# Shaping a nanobody interface with a YdhG-like protein

The target was a bacterial YdhG-like domain-containing protein.

Target sequence: MNNLTIKQDPRMEAKFQSYAEDIRANLLHLRSLIMEVAREEDSITSIEETLKWGEPSYLAKKGSTIRIDWKAKTPDQYAIYFKCTSKLVETFREVYGDIFQYENNRAILFKMGQKVPEKELKDCIHMALRYHELKHLPRLGIEK

Starting nanobody, numbered sequentially along the chain: EVQLVESGGGLVQAGGSLRLSCVASGITISDHTIAWYRQPPGNERDWVATIEGDSLNYADSVKGRFTVSRDNAKNTLYLQMNSLEPEDTATYYCWDDDNAIWGQGTLVTVSS

The predicted pose of the binder on its target:
Amino acid sequence: MNNLTIKQDPRMEAKFQSYAEDIRANLLHLRSLIMEVAREEDSITSIEETLKWGEPSYLAKKGSTIRIDWKAKTPDQYAIYFKCTSKLVETFREVYGDIFQYENNRAILFKMGQKVPEKELKDCIHMALRYHELKHLPRLGIEK
Amino acid sequence: EVQLVESGGGLVQAGGSLRLSCVASGITISDHTIAWYRQPPGNERDWVATIEGDSLNYADSVKGRFTVSRDNAKNTLYLQMNSLEPEDTATYYCWDDDNAIWGQGTLVTVSS
Repeated sequence: MNNLTIKQDPRMEAKFQSYAEDIRANLLHLRSLIMEVAREEDSITSIEETLKWGEPSYLAKKGSTIRIDWKAKTPDQYAIYFKCTSKLVETFREVYGDIFQYENNRAILFKMGQKVPEKELKDCIHMALRYHELKHLPRLGIEK
Repeated sequence: EVQLVESGGGLVQAGGSLRLSCVASGITISDHTIAWYRQPPGNERDWVATIEGDSLNYADSVKGRFTVSRDNAKNTLYLQMNSLEPEDTATYYCWDDDNAIWGQGTLVTVSS
């Protein structure tokens, strides 16, 4: 019924083209998971796609910003970033443990070519896109 | 009420240094993602640097010349600007990403 409205920054196409092909494919896969979660969640009717600090970023009205990027200093990995001041990565670590690799309280890391645990990652994305609705719940609303 | 107040701008010769301050009230600055932006005369605001927890990110144009630091006891963020060039001339703003709040800005003019 309701289609997701994507408010896209005009610079996004150029940004994704700036990555090398294999890096771009991995980051577009993360983007596709973010968009899938947004489309599947009835309470999310729009998502903003823009550059924050040079990184592709995604925000729903009641969510916390998600960012994705690849860094030249760690060329064998790429990441999905969450606000470190939120409960997000702290909760992901508690719930999912060694399913993911983490960087402090700000990121989930993936090695280039790694099979991504998509179901678990989509749960994390869902919590981020609805963060302000969920932040008062134990474990952000994740079942025990 | 959340407020960010920048200070430390002024006139400096090329090659010189300045230290900008951003004093926060109504928040604990270490709990928020805070960024520096700058707006050159007649241009759009450009991102300069961000501090998020212990993580620092810098725009390519300032890497190696600018350093962000934070003093939690004074609830203050700093931007140390070294090796200033005329293209660094701008009004510098701090931005609280969690509340979407700008400071009023402080003007930096770098003369050749």

Every structure and effect described here was computed rather than measured, and rests on a predictive model's assessment of the interface.

## The CDR1 edge and the CDR3 aspartates

The first candidate carried p.Ser30Asn in the binder's CDR1, where the serine had no lasting contact with the target. The swap was predicted to make the nanobody bind about the same, and the starting design remained the baseline. Asn30 found no steady partner either, so exchanging these small polar side chains probably mattered little to the interface.

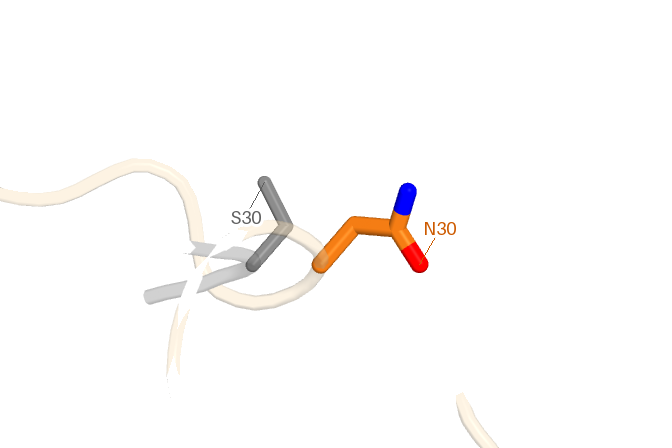
The p.Ser30Asn swap, with the old side chain gray and the new one orange; target residues, blue in other close-ups, are too distant to appear. Only one of the repeated predictions is pictured each time, with dashes for its possible hydrogen bonds; a bond that most other predictions lack is treated as absent in the text.

The next candidate was p.Gly53Tyr + p.Ser55Lys + p.Asp97Ala. In CDR2, Gly53 had no regular partner and Ser55 hydrogen-bonded to target Arg106. In CDR3, Asp97 formed salt bridges with target Lys52 and Lys83, made a backbone hydrogen bond to the latter, and lay against target Trp53. In silico, the swaps lowered affinity, and they were dropped. No reliable binding pose emerged. Removing a carboxylate from between lysines and placing a lysine beside an arginine were both plausible causes.

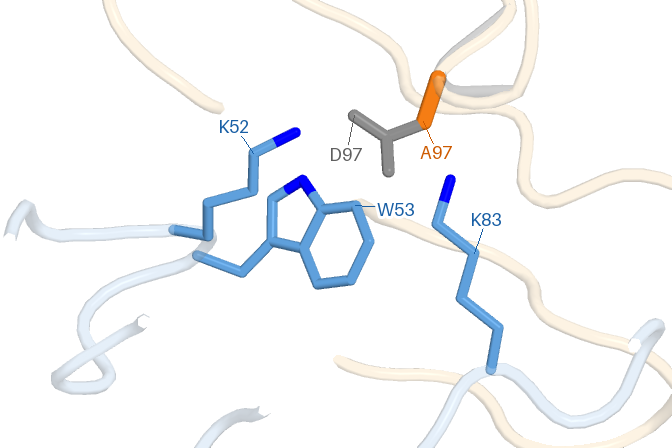
The p.Asp97Ala swap, superimposed on the earlier pose, with target Lys52, Trp53 and Lys83.

In p.Ile34Met + p.Asp98Glu + p.Ala100Val, only Asp98 of the replaced residues had engaged the target, through a salt bridge to Lys83. The combination rendered the binder less potent in predicted binding and was set aside. Its placement was uncertain. The longer glutamate may have mispositioned the charge, although either other swap could have disturbed the loops.

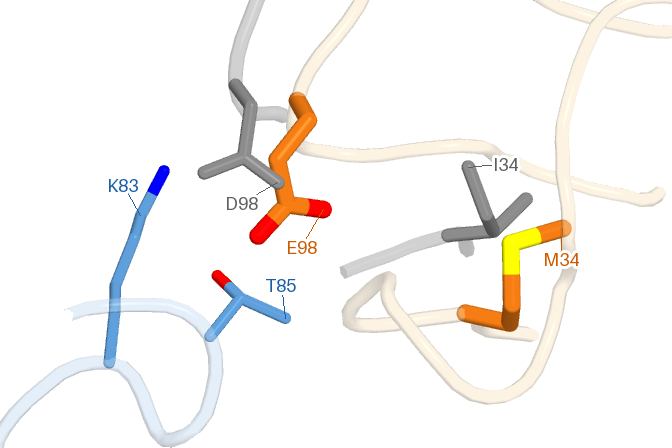
The p.Asp98Glu and p.Ile34Met swaps with target Lys83 and Thr85.

The swap p.His32Asp altered a CDR1 histidine that only grazed target Thr85. Modelled binding afterward was reduced, tentatively, and histidine stayed. The candidate had no dependable pose, and so faint an original contact did not explain the loss.

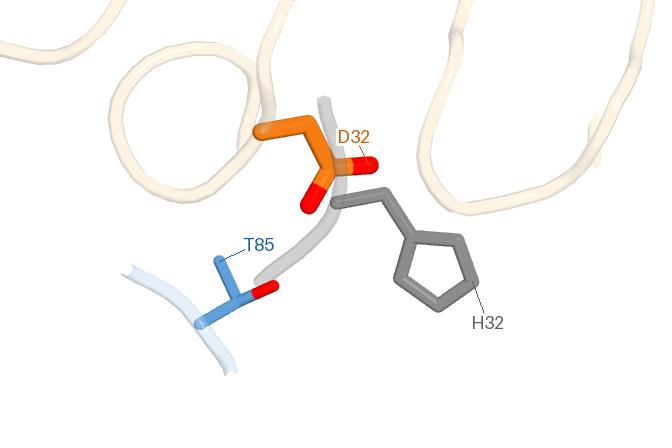
The p.His32Asp swap beside target Thr85.

## CDR2 facing target Arg106 and Cys84

With p.Ser55Trp, a large aromatic ring replaced the binder hydroxyl that had hydrogen-bonded to target Arg106. The main finding was a greatly strengthened predicted interaction, and this candidate became the baseline. Trp55 rested against target Trp53 and Arg106, while binder Glu52 gave up its salt bridge to target Arg67 and settled against target Lys83. An indole offers a broad face to both aromatic and guanidinium groups, which probably outweighed the lost polar contacts.

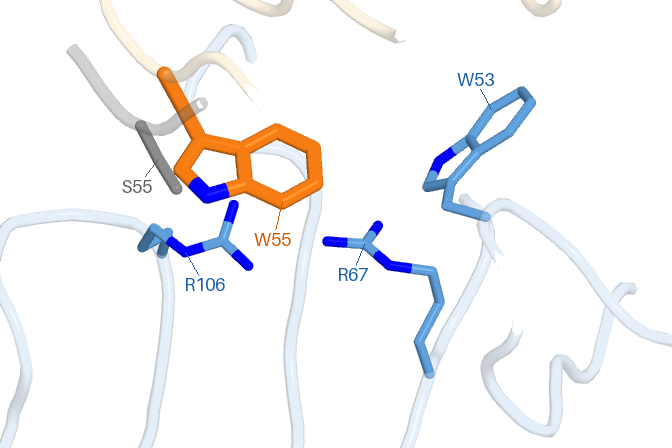
The p.Ser55Trp swap among target Trp53, Arg67 and Arg106.

The pair p.Glu52Asp + p.Gly53Met changed adjacent CDR2 residues. Glu52 had lain against target Lys83 and Cys84 and hydrogen-bonded to the Cys84 backbone, while Gly53 had skimmed target Cys84 and Thr85. This variant's computed binding was far weaker than that of the baseline, which was kept. No trustworthy pose was found. A shorter acid might have fallen short of the backbone, or methionine might have crowded the loop.

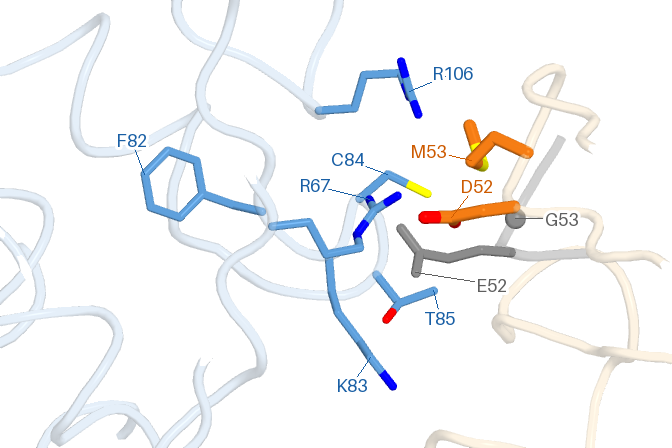
The p.Glu52Asp and p.Gly53Met swaps near target Lys83, Cys84 and Thr85.

The candidate p.Asp31Tyr + p.Trp55Leu replaced a CDR1 aspartate that brushed target Thr85, along with the tryptophan lying on target Trp53 and Arg106. These swaps were predicted to make the nanobody bind much worse and were discarded. New contacts could not be assigned. Leucine is hydrophobic but lacks a flat aromatic face, a likely shortcoming here, though the tyrosine may have contributed.

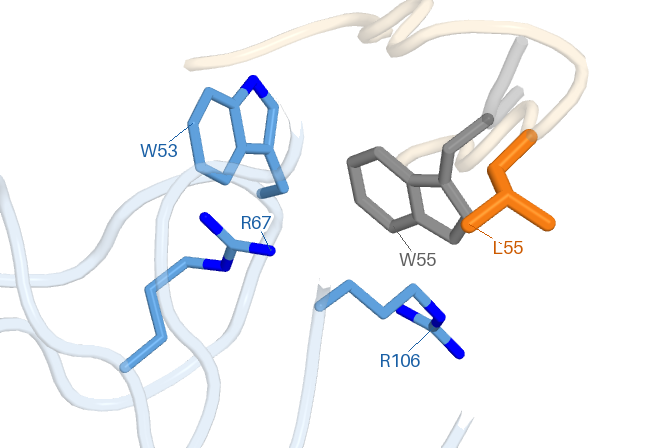
The p.Trp55Leu swap with target Trp53, Arg67 and Arg106.

In p.Asp31Tyr + p.Glu52Ile + p.Asp98Arg, three binder acids were exchanged. Asp31 had lightly touched target Thr85, Glu52 had met target Lys83 and Cys84, and Asp98 had paired with that same lysine. In silico, affinity fell steeply, and the baseline stood. The binder took up no well-defined position. Lost hydrogen bonding at position 52 and repulsion between binder Arg98 and target Lys83 were reasonable explanations, but could not be separated.

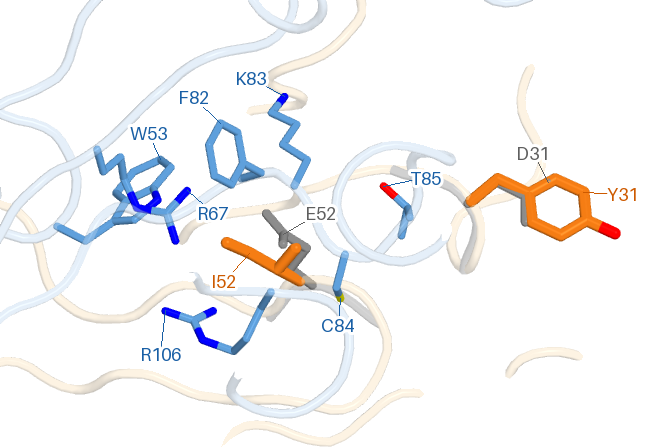
The p.Glu52Ile and p.Asp31Tyr swaps, overlaid on the earlier pose, near target Lys83, Cys84 and Thr85.

## Around target Lys52, Trp53 and Lys83

The swap p.Ala100Lys added a positive charge in CDR3, where alanine had made no consistent target contact. It rendered the binder less potent in modelled binding and was not adopted. Lys100 sat close to target Lys52. Elsewhere, binder Tyr37 and Asn57 gained hydrogen bonds to target Trp53, the latter to its backbone, and binder Glu52 regained its salt bridge with target Arg67. Repulsion between the lysines may have outweighed these gains.

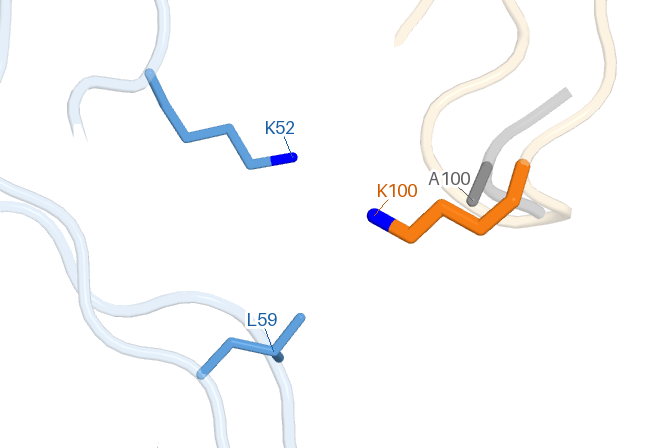
The p.Ala100Lys swap with target Lys52 and Leu59.

The candidate p.Glu52Leu exchanged the glutamate that lay along target Lys83 and Cys84 and bonded to the Cys84 backbone. Predicted binding afterward was sharply reduced, so glutamate was retained. The complex could not be modelled with confidence. A leucine side chain can pack but cannot accept a hydrogen bond, suggesting that bulk alone was insufficient here.

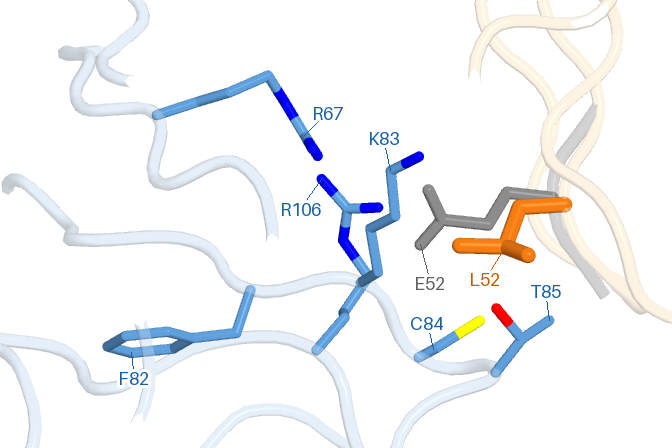
The p.Glu52Leu swap, placed on the earlier pose, with target Arg67, Lys83 and Cys84.

In p.Ser30Gln + p.Thr50Trp, the outgoing serine had just reached target Thr85, and the CDR2 threonine had leaned on target Trp53. The point to note was a stronger predicted interaction, and both swaps entered the baseline. Gln30 still only grazed Thr85, Trp50 kept the contact with Trp53, and binder Trp55 gained packing against target Asn104. The larger aromatic surface at position 50 was a plausible contributor, but neither swap was tested alone.

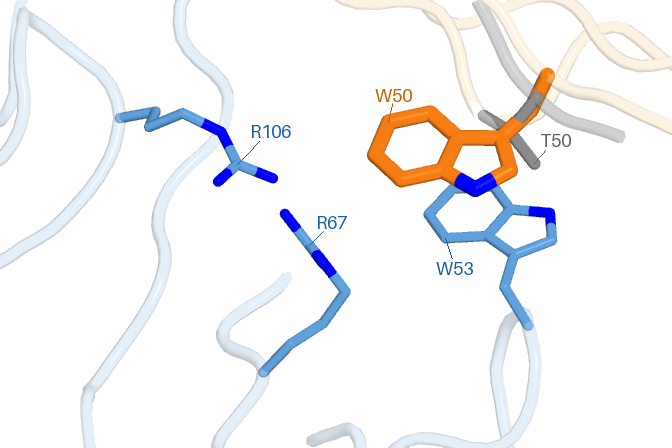
The p.Thr50Trp swap with target Trp53, Arg67 and Arg106.

The swap p.Asn57Trp put another tryptophan into CDR2, replacing an asparagine without a stable target partner. This variant's computed binding was far weaker than the baseline's, and it was set aside. It gave no convincing pose. With binder Trp50 and Trp55 already present, there may have been too little room for a further ring.

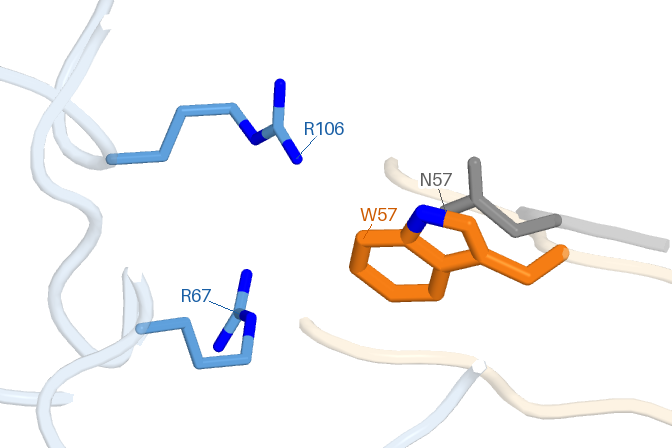
The p.Asn57Trp swap near target Arg67 and Arg106.

The candidate p.Trp50Thr + p.Trp55Ser + p.Asp98Glu restored two starting residues and lengthened a CDR3 acid. Trp50 had contacted target Trp53, Trp55 had covered target Asn104 and Arg106, and Asp98 had both touched and salt-bridged target Lys83. The swaps were predicted to make the nanobody bind far worse, and none was kept. Its position was unresolved. Lost aromatic packing was a likely cause, although Glu98 had now appeared in two weakened combinations.

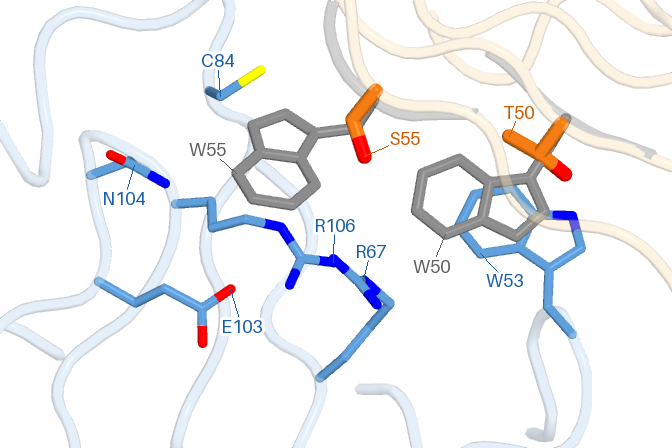
The p.Trp55Ser and p.Trp50Thr swaps, superimposed on the earlier pose, with target Trp53, Asn104 and Arg106.

## The target's Cys84 loop and Trp53 surface

On its own, p.Glu52Asp shortened the side chain that met target Lys83 and Cys84 while preserving its charge. In silico, it lowered affinity greatly, leaving the baseline unchanged. No reliable contacts could be read. Since leucine had also fared poorly, the hydrogen bond to the Cys84 backbone probably required both glutamate's reach and its polar tip.

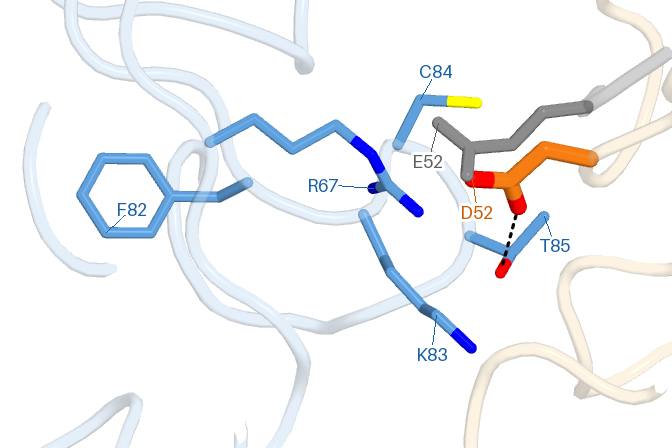
The p.Glu52Asp swap with target Arg67, Lys83 and Cys84.

The swap p.Gly53Arg gave a long side chain to a binder position that had scarcely met target Cys84 and Thr85. It rendered the binder far less potent in predicted binding, and glycine stayed. Arg53 nevertheless lay against both residues and hydrogen-bonded to the Cys84 backbone, so the contacts did not explain the result. The loop may have needed a conformation that glycine adopts more easily.

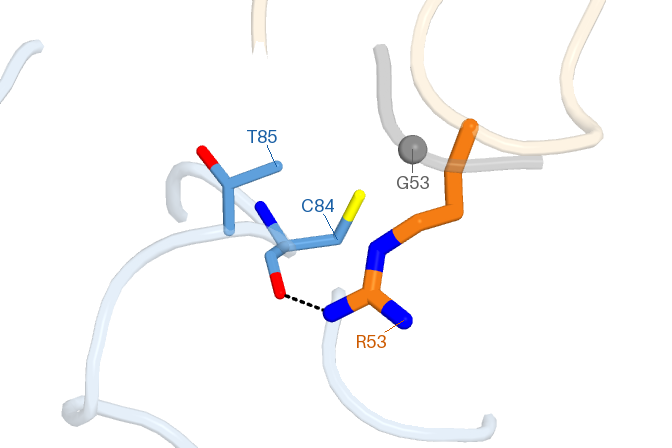
The p.Gly53Arg swap beside target Cys84 and Thr85.

The pair p.Glu52Gly + p.Asp97Thr removed acids from two binder loops. Glu52 had engaged target Lys83 and Cys84, while Asp97 had salt-bridged target Lys52 and Lys83 and pressed against target Lys52 and Trp53. Modelled binding afterward was heavily reduced, and the pair was discarded. No clear arrangement emerged. Neither replacement could supply a carboxylate, which probably mattered on this positively charged surface, though each swap's share was unknown.

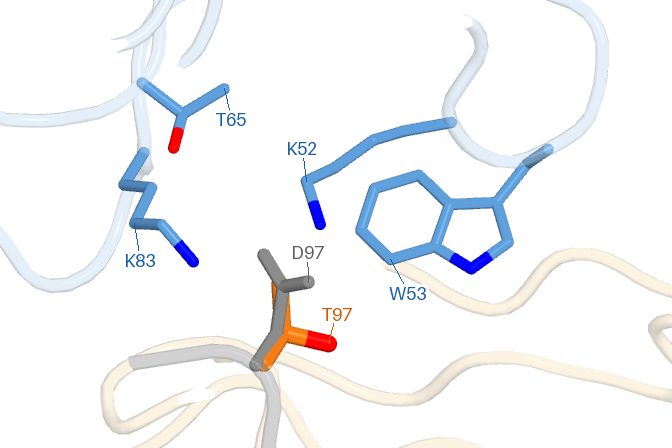
The p.Asp97Thr swap, overlaid on the earlier pose, with target Lys52, Trp53 and Lys83.

In p.Trp50Thr + p.Asn57Trp + p.Ala100Lys, the outgoing Trp50 had rested on target Trp53, whereas Asn57 and Ala100 had no steady partners. The key result was a strengthened predicted interaction, and all three swaps passed into the baseline. Thr50 still touched target Trp53, and Trp57 lay against target Trp53 and Arg67 while hydrogen-bonding to target Glu55. Binder Ala35 and Tyr37 also closed onto Trp53. Lys100 again sat near the like-charged target Lys52, against which binder Asp97 no longer packed.

Two of these swaps had been unfavorable alone on earlier baselines. One inference was that shrinking position 50 made room for Trp57, but no candidate separated that pairing from the added lysine.

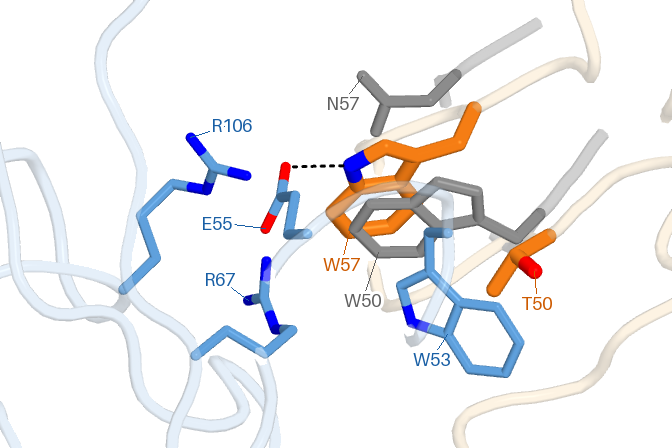
The p.Asn57Trp and p.Trp50Thr swaps with target Trp53, Glu55, Arg67 and Arg106.

The candidate p.Asp31Ser + p.Ala35Val + p.Glu52Asp altered CDR1 and CDR2. Asp31 had made a backbone hydrogen bond to target Thr85, Ala35 had abutted target Trp53, and Glu52 had kept its contacts with target Lys83 and Cys84. This variant's computed binding was far weaker than that of the baseline, which was retained. Its pose was uncertain. Shortening Glu52 had already been costly alone and might have sufficed, although valine could also have crowded target Trp53.

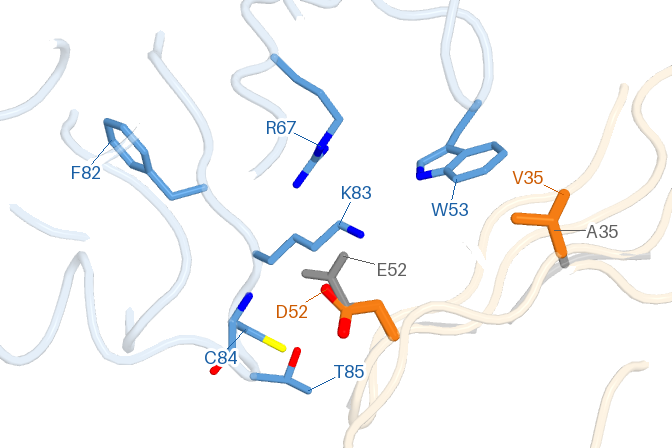
The p.Glu52Asp and p.Ala35Val swaps, placed on the earlier pose, with target Trp53, Lys83 and Cys84.

## The interface as a whole

The best design overall carried p.Ser30Gln + p.Ser55Trp + p.Asn57Trp + p.Ala100Lys. It was predicted to bind far better than the starting nanobody, and its interface was modelled with confidence.

Final sequence: EVQLVESGGGLVQAGGSLRLSCVASGITIQDHTIAWYRQPPGNERDWVATIEGDWLWYADSVKGRFTVSRDNAKNTLYLQMNSLEPEDTATYYCWDDDNKIWGQGTLVTVSS

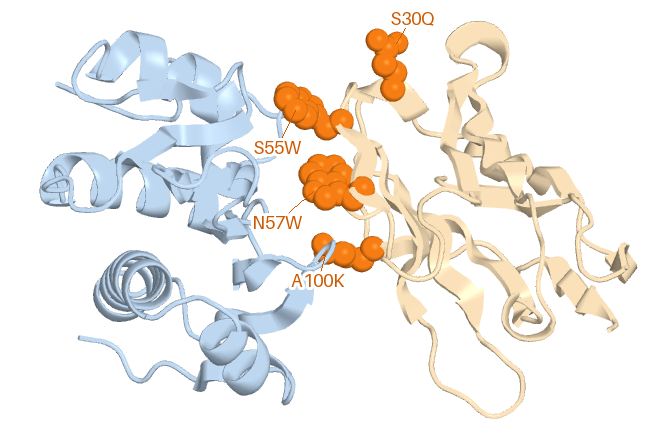
The final complex, with the target pale blue, the binder pale orange and side chains that differ from the start as orange spheres.

The predictions favored a binder that surrounded target Trp53 and offered aromatic faces to the nearby arginines. Binder Thr33, Ala35, Tyr37, Trp47, Thr50 and Trp57 gathered around that tryptophan, with Trp57 also reaching target Arg67 and Glu55. Binder Trp55, against target Arg106, came from the only swap that improved predicted binding by itself. Tryptophan appeared in improved designs at binder position 50 or 57, but was disfavored at both together.

They also favored well-placed acids on the binder: glutamate at 52 for the backbone of target Cys84, and aspartates at 97 and 98 for target Lys52 and Lys83, although those aspartates were only ever changed alongside other residues. The changes to avoid were shortening Glu52 or making it hydrophobic, putting a large side chain at Gly53, replacing His32 with aspartate and, probably, giving up the ring at 55. Gln30 and Lys100 were carried along without evidence of a benefit of their own, and a positive charge beside target Lys52 was disfavored when introduced alone.